Engineer: The target is an S4 domain-containing protein from Rhodococcus, possibly just one domain of it: MPTLVPDYLFGFLQDSGLAGSPGEAAALLMEGLVRINHLSVRNPRVHLAPGDVVSLAGDPRRAVFTPPAEARCAQPLRTRRTRERLVRVTGHPLPKTSAPAQRALDSIGIATLEDLTRYTERDLLALHGMGPKAVRILRDDLERHGLNFA

The starting minibinder is: SSNRRYILSARRLGRIFDKYGKKFGLTTEEEAIRAAEAAMEVVDRLEERYYRNGGRYLYPSDDDDDFYLYGFDYDEFEDMLYEAFEYIRRQ

A model of the two together, with the target as the first chain:
């Protein structure tokens, strides 16, 4: 009978050969060097899902989690995000754009759709990393929420 | 984006971790995971103290993210880890 078996990131770091010992696996996590699907993870108890890709910062190797189906019945628990740093305030979150556009918005303190209403489209386009596609995405989302640029 | 300093620091932290994991017989996966969690708490506490005291810190770059550990005392890390692993053994 199959049983639930945890697929912990900590064990997989060792089983895959990315870490040569428990201490090395712990140290990689402590240093913030471990990525699951390009997101930094420090929690050794994260459960891996089939197809998750584990890698180390600065190391070209990739380890794909592929559990034996008969030996494992665990439901994957994915940590999809490194904790976002923004303080959550009342307001609508920004839509997904691009990494350069997000950095541009962060540089002037924009965290919500409501914050955008203080700026014109021209103001945003002048920011390094902000392009017409990102501005269109922001405009469309503002309109969906009954808001507009300044 | 490459950070050879991370590799050197990780190796030393890893050796200390393995030394005390072996000393206290923390051999099951659950024990090893609890040990890893405790080690991270020790590092977090030492980093917070270092940061409050005006320490230098290298944060992730825009091209994904190098972290450093700076300036904490490895002897102090070892002492705190010893106490944490001893506690885990006794539970």
């Amino acid at each position: 009978m199959p049983t639930l078996v945890p697929d912990y990131l900590f064990g997989f770091l060792q089983d895959s050969g990315l870490a040569g010992s428990p201490g090395e696996a712990a140290a990689l996590l402590m240093e913030g060097l471990v990525r699951i699907n390009h997101l930094s993870v420090r929690n050794p108890r994260v459960h891996l899902a089939p197809g998750d890709v584990v890698s180390l910062a600065g190391d070209p190797r990739r380890a794909v989690f592929t559990p034996p189906a008969e030996a494992r019945c665990a439901q994957p628990l994915r940590t999809r995000r490194t904790r976002e740093r923004l303080v959550r305030v009342t307001g609508h979150p920004l839509p997904k754009t691009s990494a350069p556009a997000q950095r541009a918005l962060d540089s002037i303190g924009i965290a919500t759709l409501e914050d955008l209403t203080r700026y014109t489209e021209r103001d945003l386009l002048a920011l390094h990393g902000m392009g017409p596609k990102a501005v269109r995405i922001l405009r469309d989302d503002l309109e969906r929420h009954g808001l507009n640029f300044a | 984006s490459s950070n050879r300093r991370y590799i050197l620091s990780a190796r030393r932290l890893g050796r200390i971790f393995d030394k005390y994991g072996k000393k206290f017989g923390l051999t099951t996966e659950e024990e090893a995971i609890r040990a890893a969690e405790a080690a991270m708490e020790v590092v977090d506490r030492l980093e917070e103290r270092y940061y409050r005291n005006g320490g230098r810190y290298l944060y992730p770059s825009d091209d994904d993210d190098d972290f450093y550990l700076y300036g904490f005392d490895y002897d102090e890390f070892e002492d705190m880890l010893y106490e944490a692993f001893e506690y885990i053994r006794r539970q």

How does it sit?

Analyst: All structures and outcomes here are computed, not measured. Binder helix 1 lies against target Ser21, Pro22, Gly23, Ala26 and Met30. Helix 2 covers target Tyr8, Phe10, Leu29, Met30 and Pro44, and forms salt bridges with target Arg42 and Arg45.

Engineer: Binder Glu29 grazes target Tyr8 and Gly11, and binder Ala32 rests on target Phe10. With Glu29 to Pro and Ala32 to Pro, should we expect improvement?

Analyst: No, expect a steep decline. Pro32 still meets target Phe10, but Pro29 has no stable contact and the binder shifts. The prolines may distort helix 2.

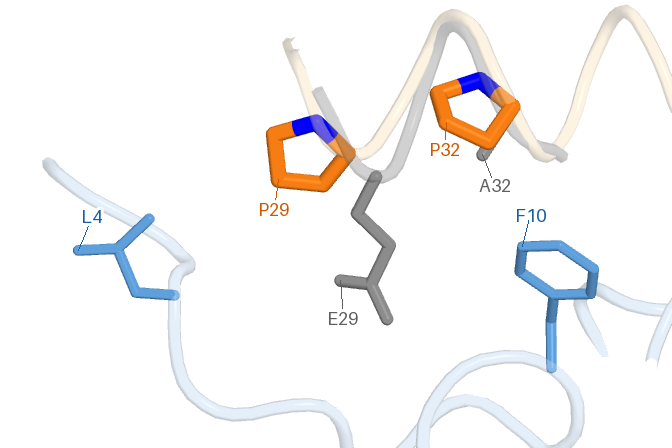
Glu29 to Pro and Ala32 to Pro near target Leu4 and Phe10, with old side chains gray, new ones orange and target residues blue. In every panel, a dashed line is a polar contact in that particular model; the discussion ignores those that don't recur across predictions.

Engineer: Binder Phe67 and Phe77 have no lasting target contact. Do Phe67 to Met and Phe77 to Trp impair binding?

Analyst: Yes, predicted binding is badly impaired. Trp77 reaches target Met30, while binder Ala36 leaves target Phe10 and Pro44. The larger ring may displace helix 2.

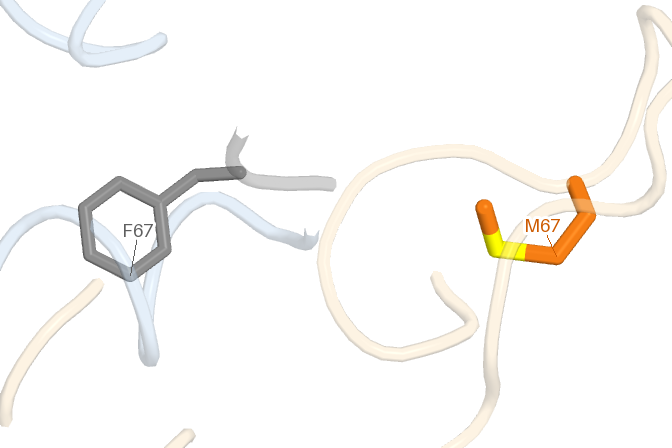
Phe67 to Met, with no target residue close enough to draw.

Engineer: Binder Glu37 touches target Pro44 and pairs with Arg45; binder Asp44 pairs with target Arg42. How would Glu37 to Lys and Asp44 to Lys change the interaction?

Analyst: They would be expected to weaken it greatly. No reliable pose emerges, plausibly because the lysines repel those arginines.

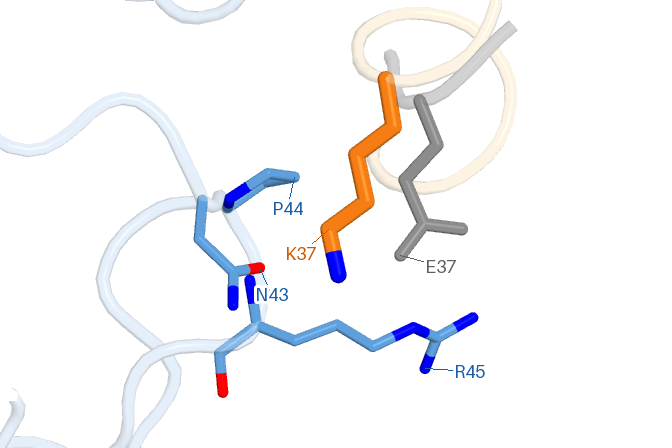
Glu37 to Lys near target Asn43, Pro44 and Arg45.

Engineer: Binder Asp18 hydrogen-bonds to target Ser21 and the Gly23 backbone; binder Glu30 pairs with target Arg45. How would Asp18 to Glu and Glu30 to Arg change engagement?

Analyst: Modelled engagement weakens sharply, and placement becomes uncertain. The longer Glu18 may overshoot its partners, and Arg30 may repel target Arg45.

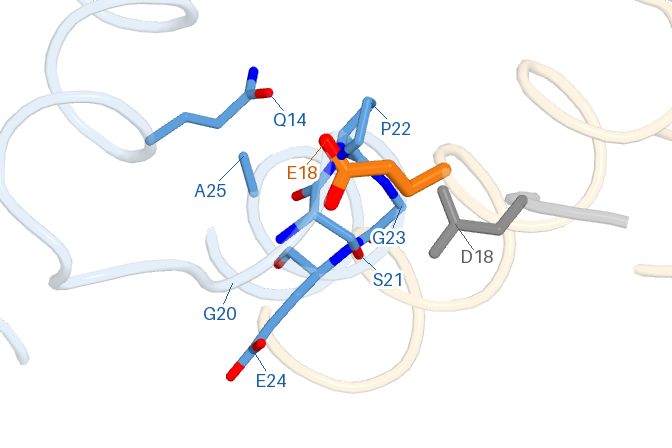
Asp18 to Glu near target Ser21, Pro22 and Gly23.

Engineer: Binder Met40 nestles among target Leu29, Met30, Arg42 and Pro44. Should Met40 to Arg help, alongside Asp18 to Gly at that hydrogen-bonding position?

Analyst: No, expect a large decline, with no dependable pose. Glycine lacks the hydrogen-bonding side chain, and arginine probably suits neither a greasy patch nor target Arg42.

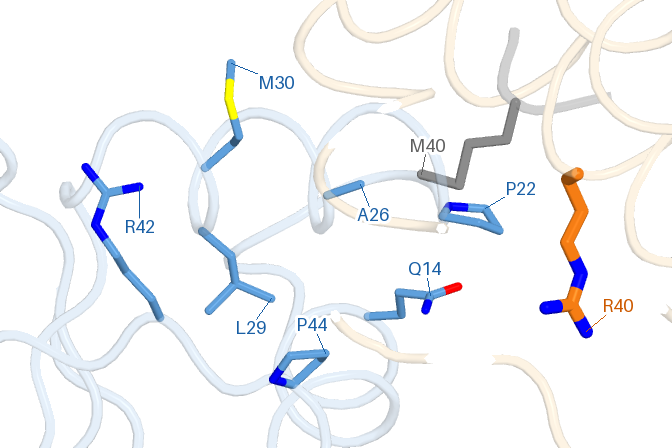
Met40 to Arg among target Leu29, Met30, Arg42 and Pro44.

Engineer: Binder Glu37 meets target Pro44 and Arg45, while the binder's loop residue Asp62 has no regular partner. Do Glu37 to Leu and Asp62 to Phe impair binding?

Analyst: Yes, severely, in the prediction. In a shifted pose, Leu37 retains target Pro44 and Phe62 finds target Ile137. That packing apparently cannot replace the salt bridge.

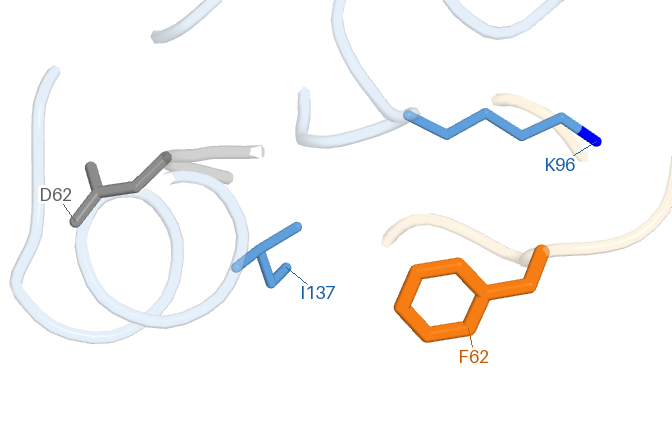
Asp62 to Phe near target Lys96 and Ile137.

Engineer: Binder Ile7 makes no stable contact; binder Ile33 lies on target Tyr8, Phe10 and Arg45. How would Ile7 to Tyr and Ile33 to Leu change the interaction?

Analyst: They are predicted to strengthen it, and both carry forward in the best design so far. Leu33 adds target Pro44, binder Phe67 reaches target Ser98, and Tyr7 stays unengaged. Leucine's shape may fit better, though this step isolates neither substitution.

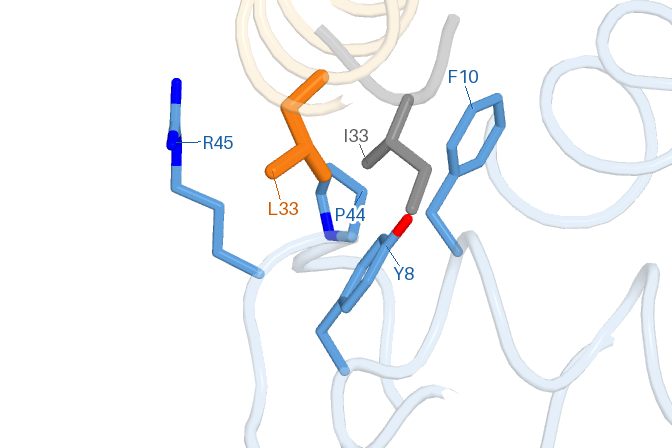
Ile33 to Leu among target Tyr8, Phe10, Pro44 and Arg45.

Engineer: In that design, binder Ala36 touches target Phe10 and Pro44, and binder Glu37 still pairs with target Arg45. How would Ala36 to Leu and Glu37 to Pro change engagement?

Analyst: Computed engagement is far weaker. Leu36 trades target Phe10 for Ala26, and Pro37 loses contact. Crowding, helix distortion and the missing salt bridge could all contribute.

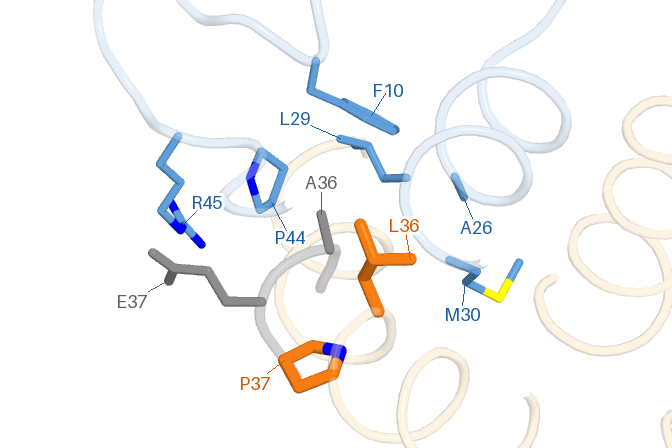
Ala36 to Leu and Glu37 to Pro near target Phe10, Ala26, Pro44 and Arg45.

Engineer: Should we expect improvement from Glu37 to Trp at that same salt bridge, with Pro60 to Asp at an unengaged binder loop position?

Analyst: No, expect a major decline. The binder moves and neither new residue holds the target. Losing the acid is again a likely cause.

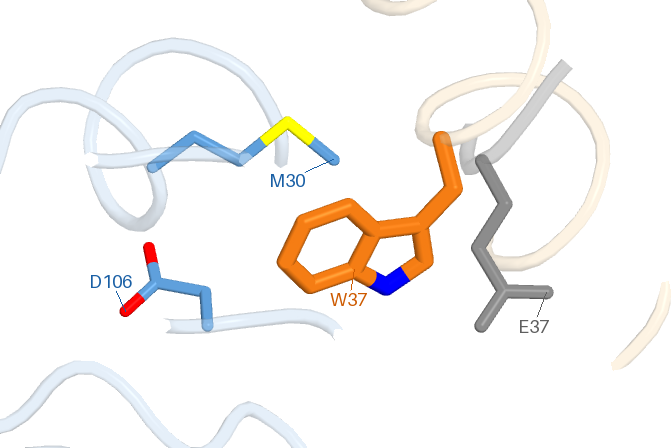
Glu37 to Trp with target Met30 and Asp106.

Engineer: Binder Glu37 and Glu47 pair with target Arg45 and Arg103, respectively. Do Glu37 to Pro and Glu47 to Asn impair binding?

Analyst: Yes, predicted binding suffers heavily, with no trustworthy pose. Both charges disappear, and proline may also kink helix 2.

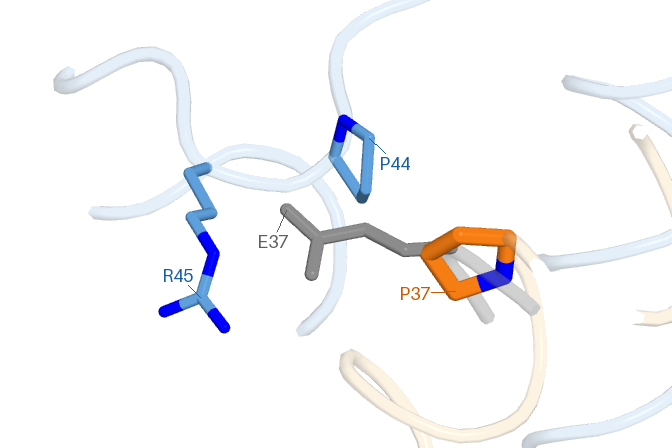
Glu37 to Pro near target Pro44 and Arg45.

Engineer: Binder Leu8 brushes target Glu31, and binder Phe77 now rests on target Met30. How would Leu8 to Lys and Phe77 to Leu change the interaction?

Analyst: They likely wouldn't change predicted binding, and neither is kept. Neither new residue holds the target, but a shift brings binder Tyr7 onto target Leu28, Leu33 and the Ala57 backbone, perhaps compensating.

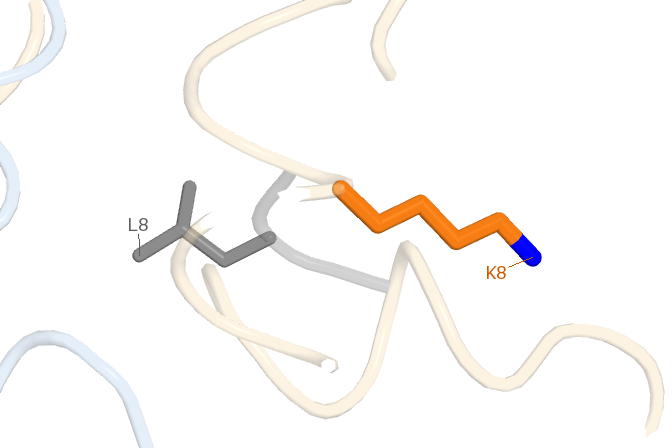
Leu8 to Lys, with no target residue near enough to show.

Engineer: Binder Ala32 sits on target Phe10, and binder Phe77 on target Met30. How would Ala32 to Gly and Phe77 to Ile change engagement?

Analyst: They weaken modelled engagement. In an altered pose, Gly32 only skims target Phe10 and Ile77 leaves target Met30. Reduced packing and a floppier helix may be responsible.

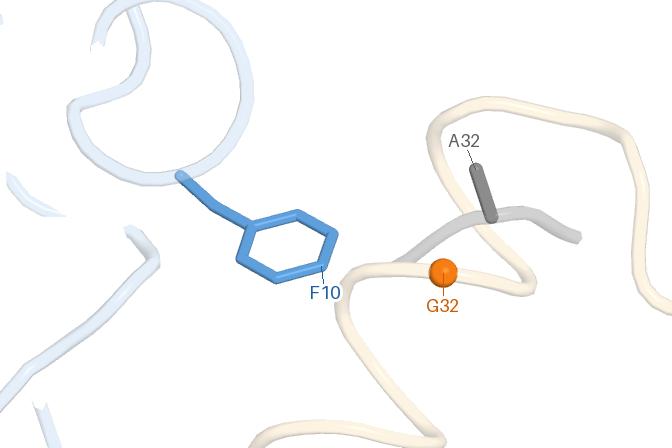
Ala32 to Gly beside target Phe10.

Engineer: Binder Leu33 covers target Tyr8, Phe10, Pro44 and Arg45; binder Met40 occupies the patch around target Met30. Should Leu33 to Glu and Met40 to Leu improve things?

Analyst: No, expect a sharp decline. Leu40 keeps methionine's partners. Glu33 gains a salt bridge to target Arg45 but loses Phe10 and Pro44, suggesting that nonpolar packing matters more here.

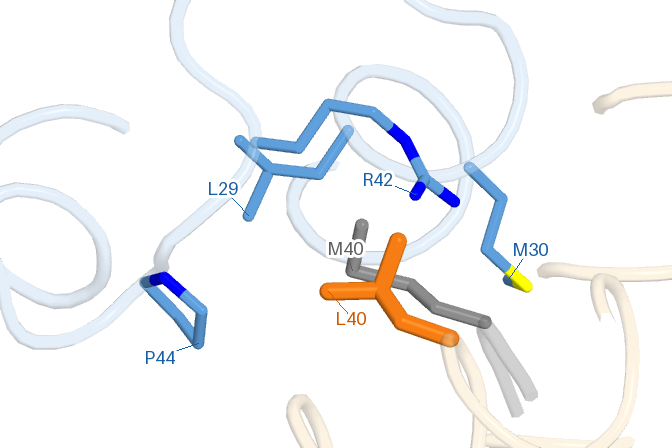
Met40 to Leu among target Leu29, Met30, Arg42 and Pro44.

Engineer: Binder Glu47 pairs with target Arg103, and binder Asp62 grazes target Lys133. Do Glu47 to Arg and Asp62 to Glu impair binding?

Analyst: No, predicted binding stays about the same, and neither is kept. Arg47 skims target Met30 and Glu62 has no firm contact. Binder Tyr7 settles onto target Leu28, Leu56 and the Ala57 backbone, possibly offsetting the lost salt bridge.

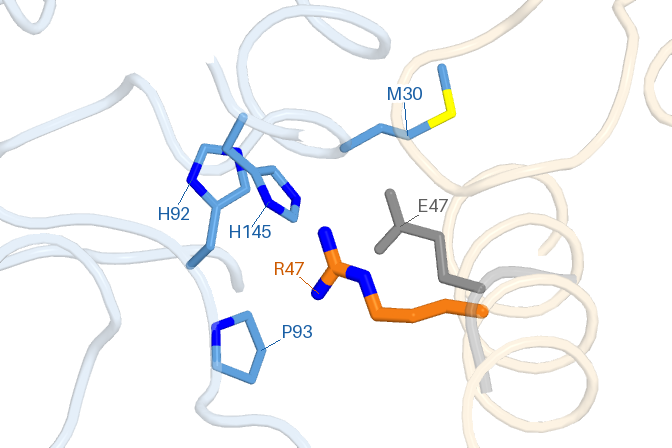
Glu47 to Arg with target Met30, His92, Pro93 and His145.

Engineer: Binder Gly14 lightly touches target Gly23, Glu24 and Ala27; binder Leu33 covers the target's Phe10 patch. How would Gly14 to Ile and Leu33 to Phe change the interaction?

Analyst: They are predicted to weaken it greatly. No convincing pose remains, perhaps because one or both sites lack room for more bulk.

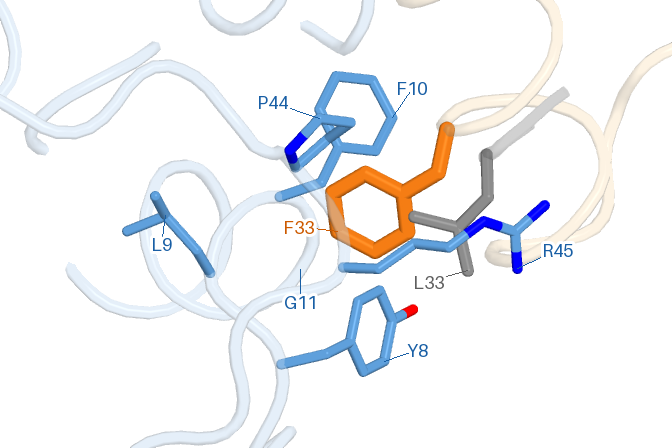
Leu33 to Phe near target Tyr8, Phe10, Pro44 and Arg45.

Engineer: Binder Glu30 pairs with target Arg45, and binder Tyr51 leans on target His128. How would Glu30 to Asp and Tyr51 to Leu change engagement?

Analyst: They weaken computed engagement. Asp30 hardly reaches target Arg45, probably being too short, and Leu51 loses target His128. Either loss could matter.

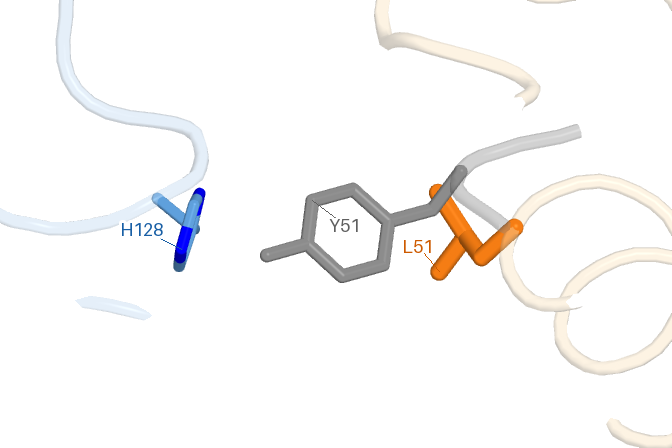
Tyr51 to Leu beside target His128.

Engineer: Binder Met40 contacts target Leu29, Met30, Arg42 and Pro44; binder Val43 also touches target Met30. Should we expect improvement from Met40 to Leu and Val43 to Tyr?

Analyst: Yes, improvement is expected, and both are kept. Leu40 retains those partners, while Tyr43 lies against target Met30 and Glu31, hydrogen-bonding to the latter. The pose shifts, and binder Ser9 and Leu13 also engage target Glu31. Tyrosine's reach and hydroxyl may explain the gain, but its effect isn't isolated.

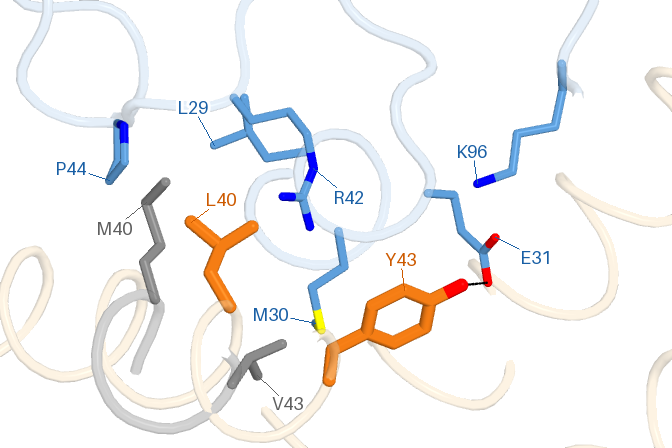
Met40 to Leu and Val43 to Tyr near target Leu29, Met30, Glu31, Arg42 and Pro44.

Engineer: Which design is best overall?

Analyst: That one, carrying Ile7 to Tyr, Ile33 to Leu, Met40 to Leu and Val43 to Tyr. Its predicted binding is far better than the starting design's, and its interface is confidently modelled. Its sequence is: SSNRRYYLSARRLGRIFDKYGKKFGLTTEEEALRAAEAALEVYDRLEERYYRNGGRYLYPSDDDDDFYLYGFDYDEFEDMLYEAFEYIRRQ

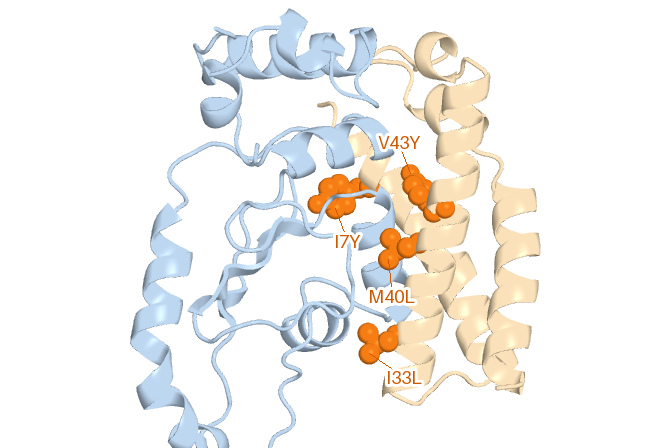
The final complex, with the target pale blue, the binder pale orange and substituted side chains as orange spheres.

Engineer: What does this target want from a binder?

Analyst: Substitutions came in pairs, so individual preferences are inferences. The predictions favor a nonpolar face on helix 2, with binder Leu33, a small Ala36 and Leu40 covering target Phe10, Pro44 and Met30. Around it they favor acids: binder Glu30 and Glu37 for target Arg45, and binder Asp44 for target Arg42 and Arg103.

The favored design also sets binder Tyr43 against target Met30 and Glu31, binder Phe17 and Asp18 around target Gly23, and binder Tyr7 on target Leu28 and Leu33. Binder positions 8 and 47 look more tolerant.

The predictions disfavor replacing binder Glu37, reversing the charges at binder positions 30, 37 and 44, charging positions 33 or 40, adding bulk at 14, 33 or 36, and putting proline or glycine into the contact stretch of helix 2.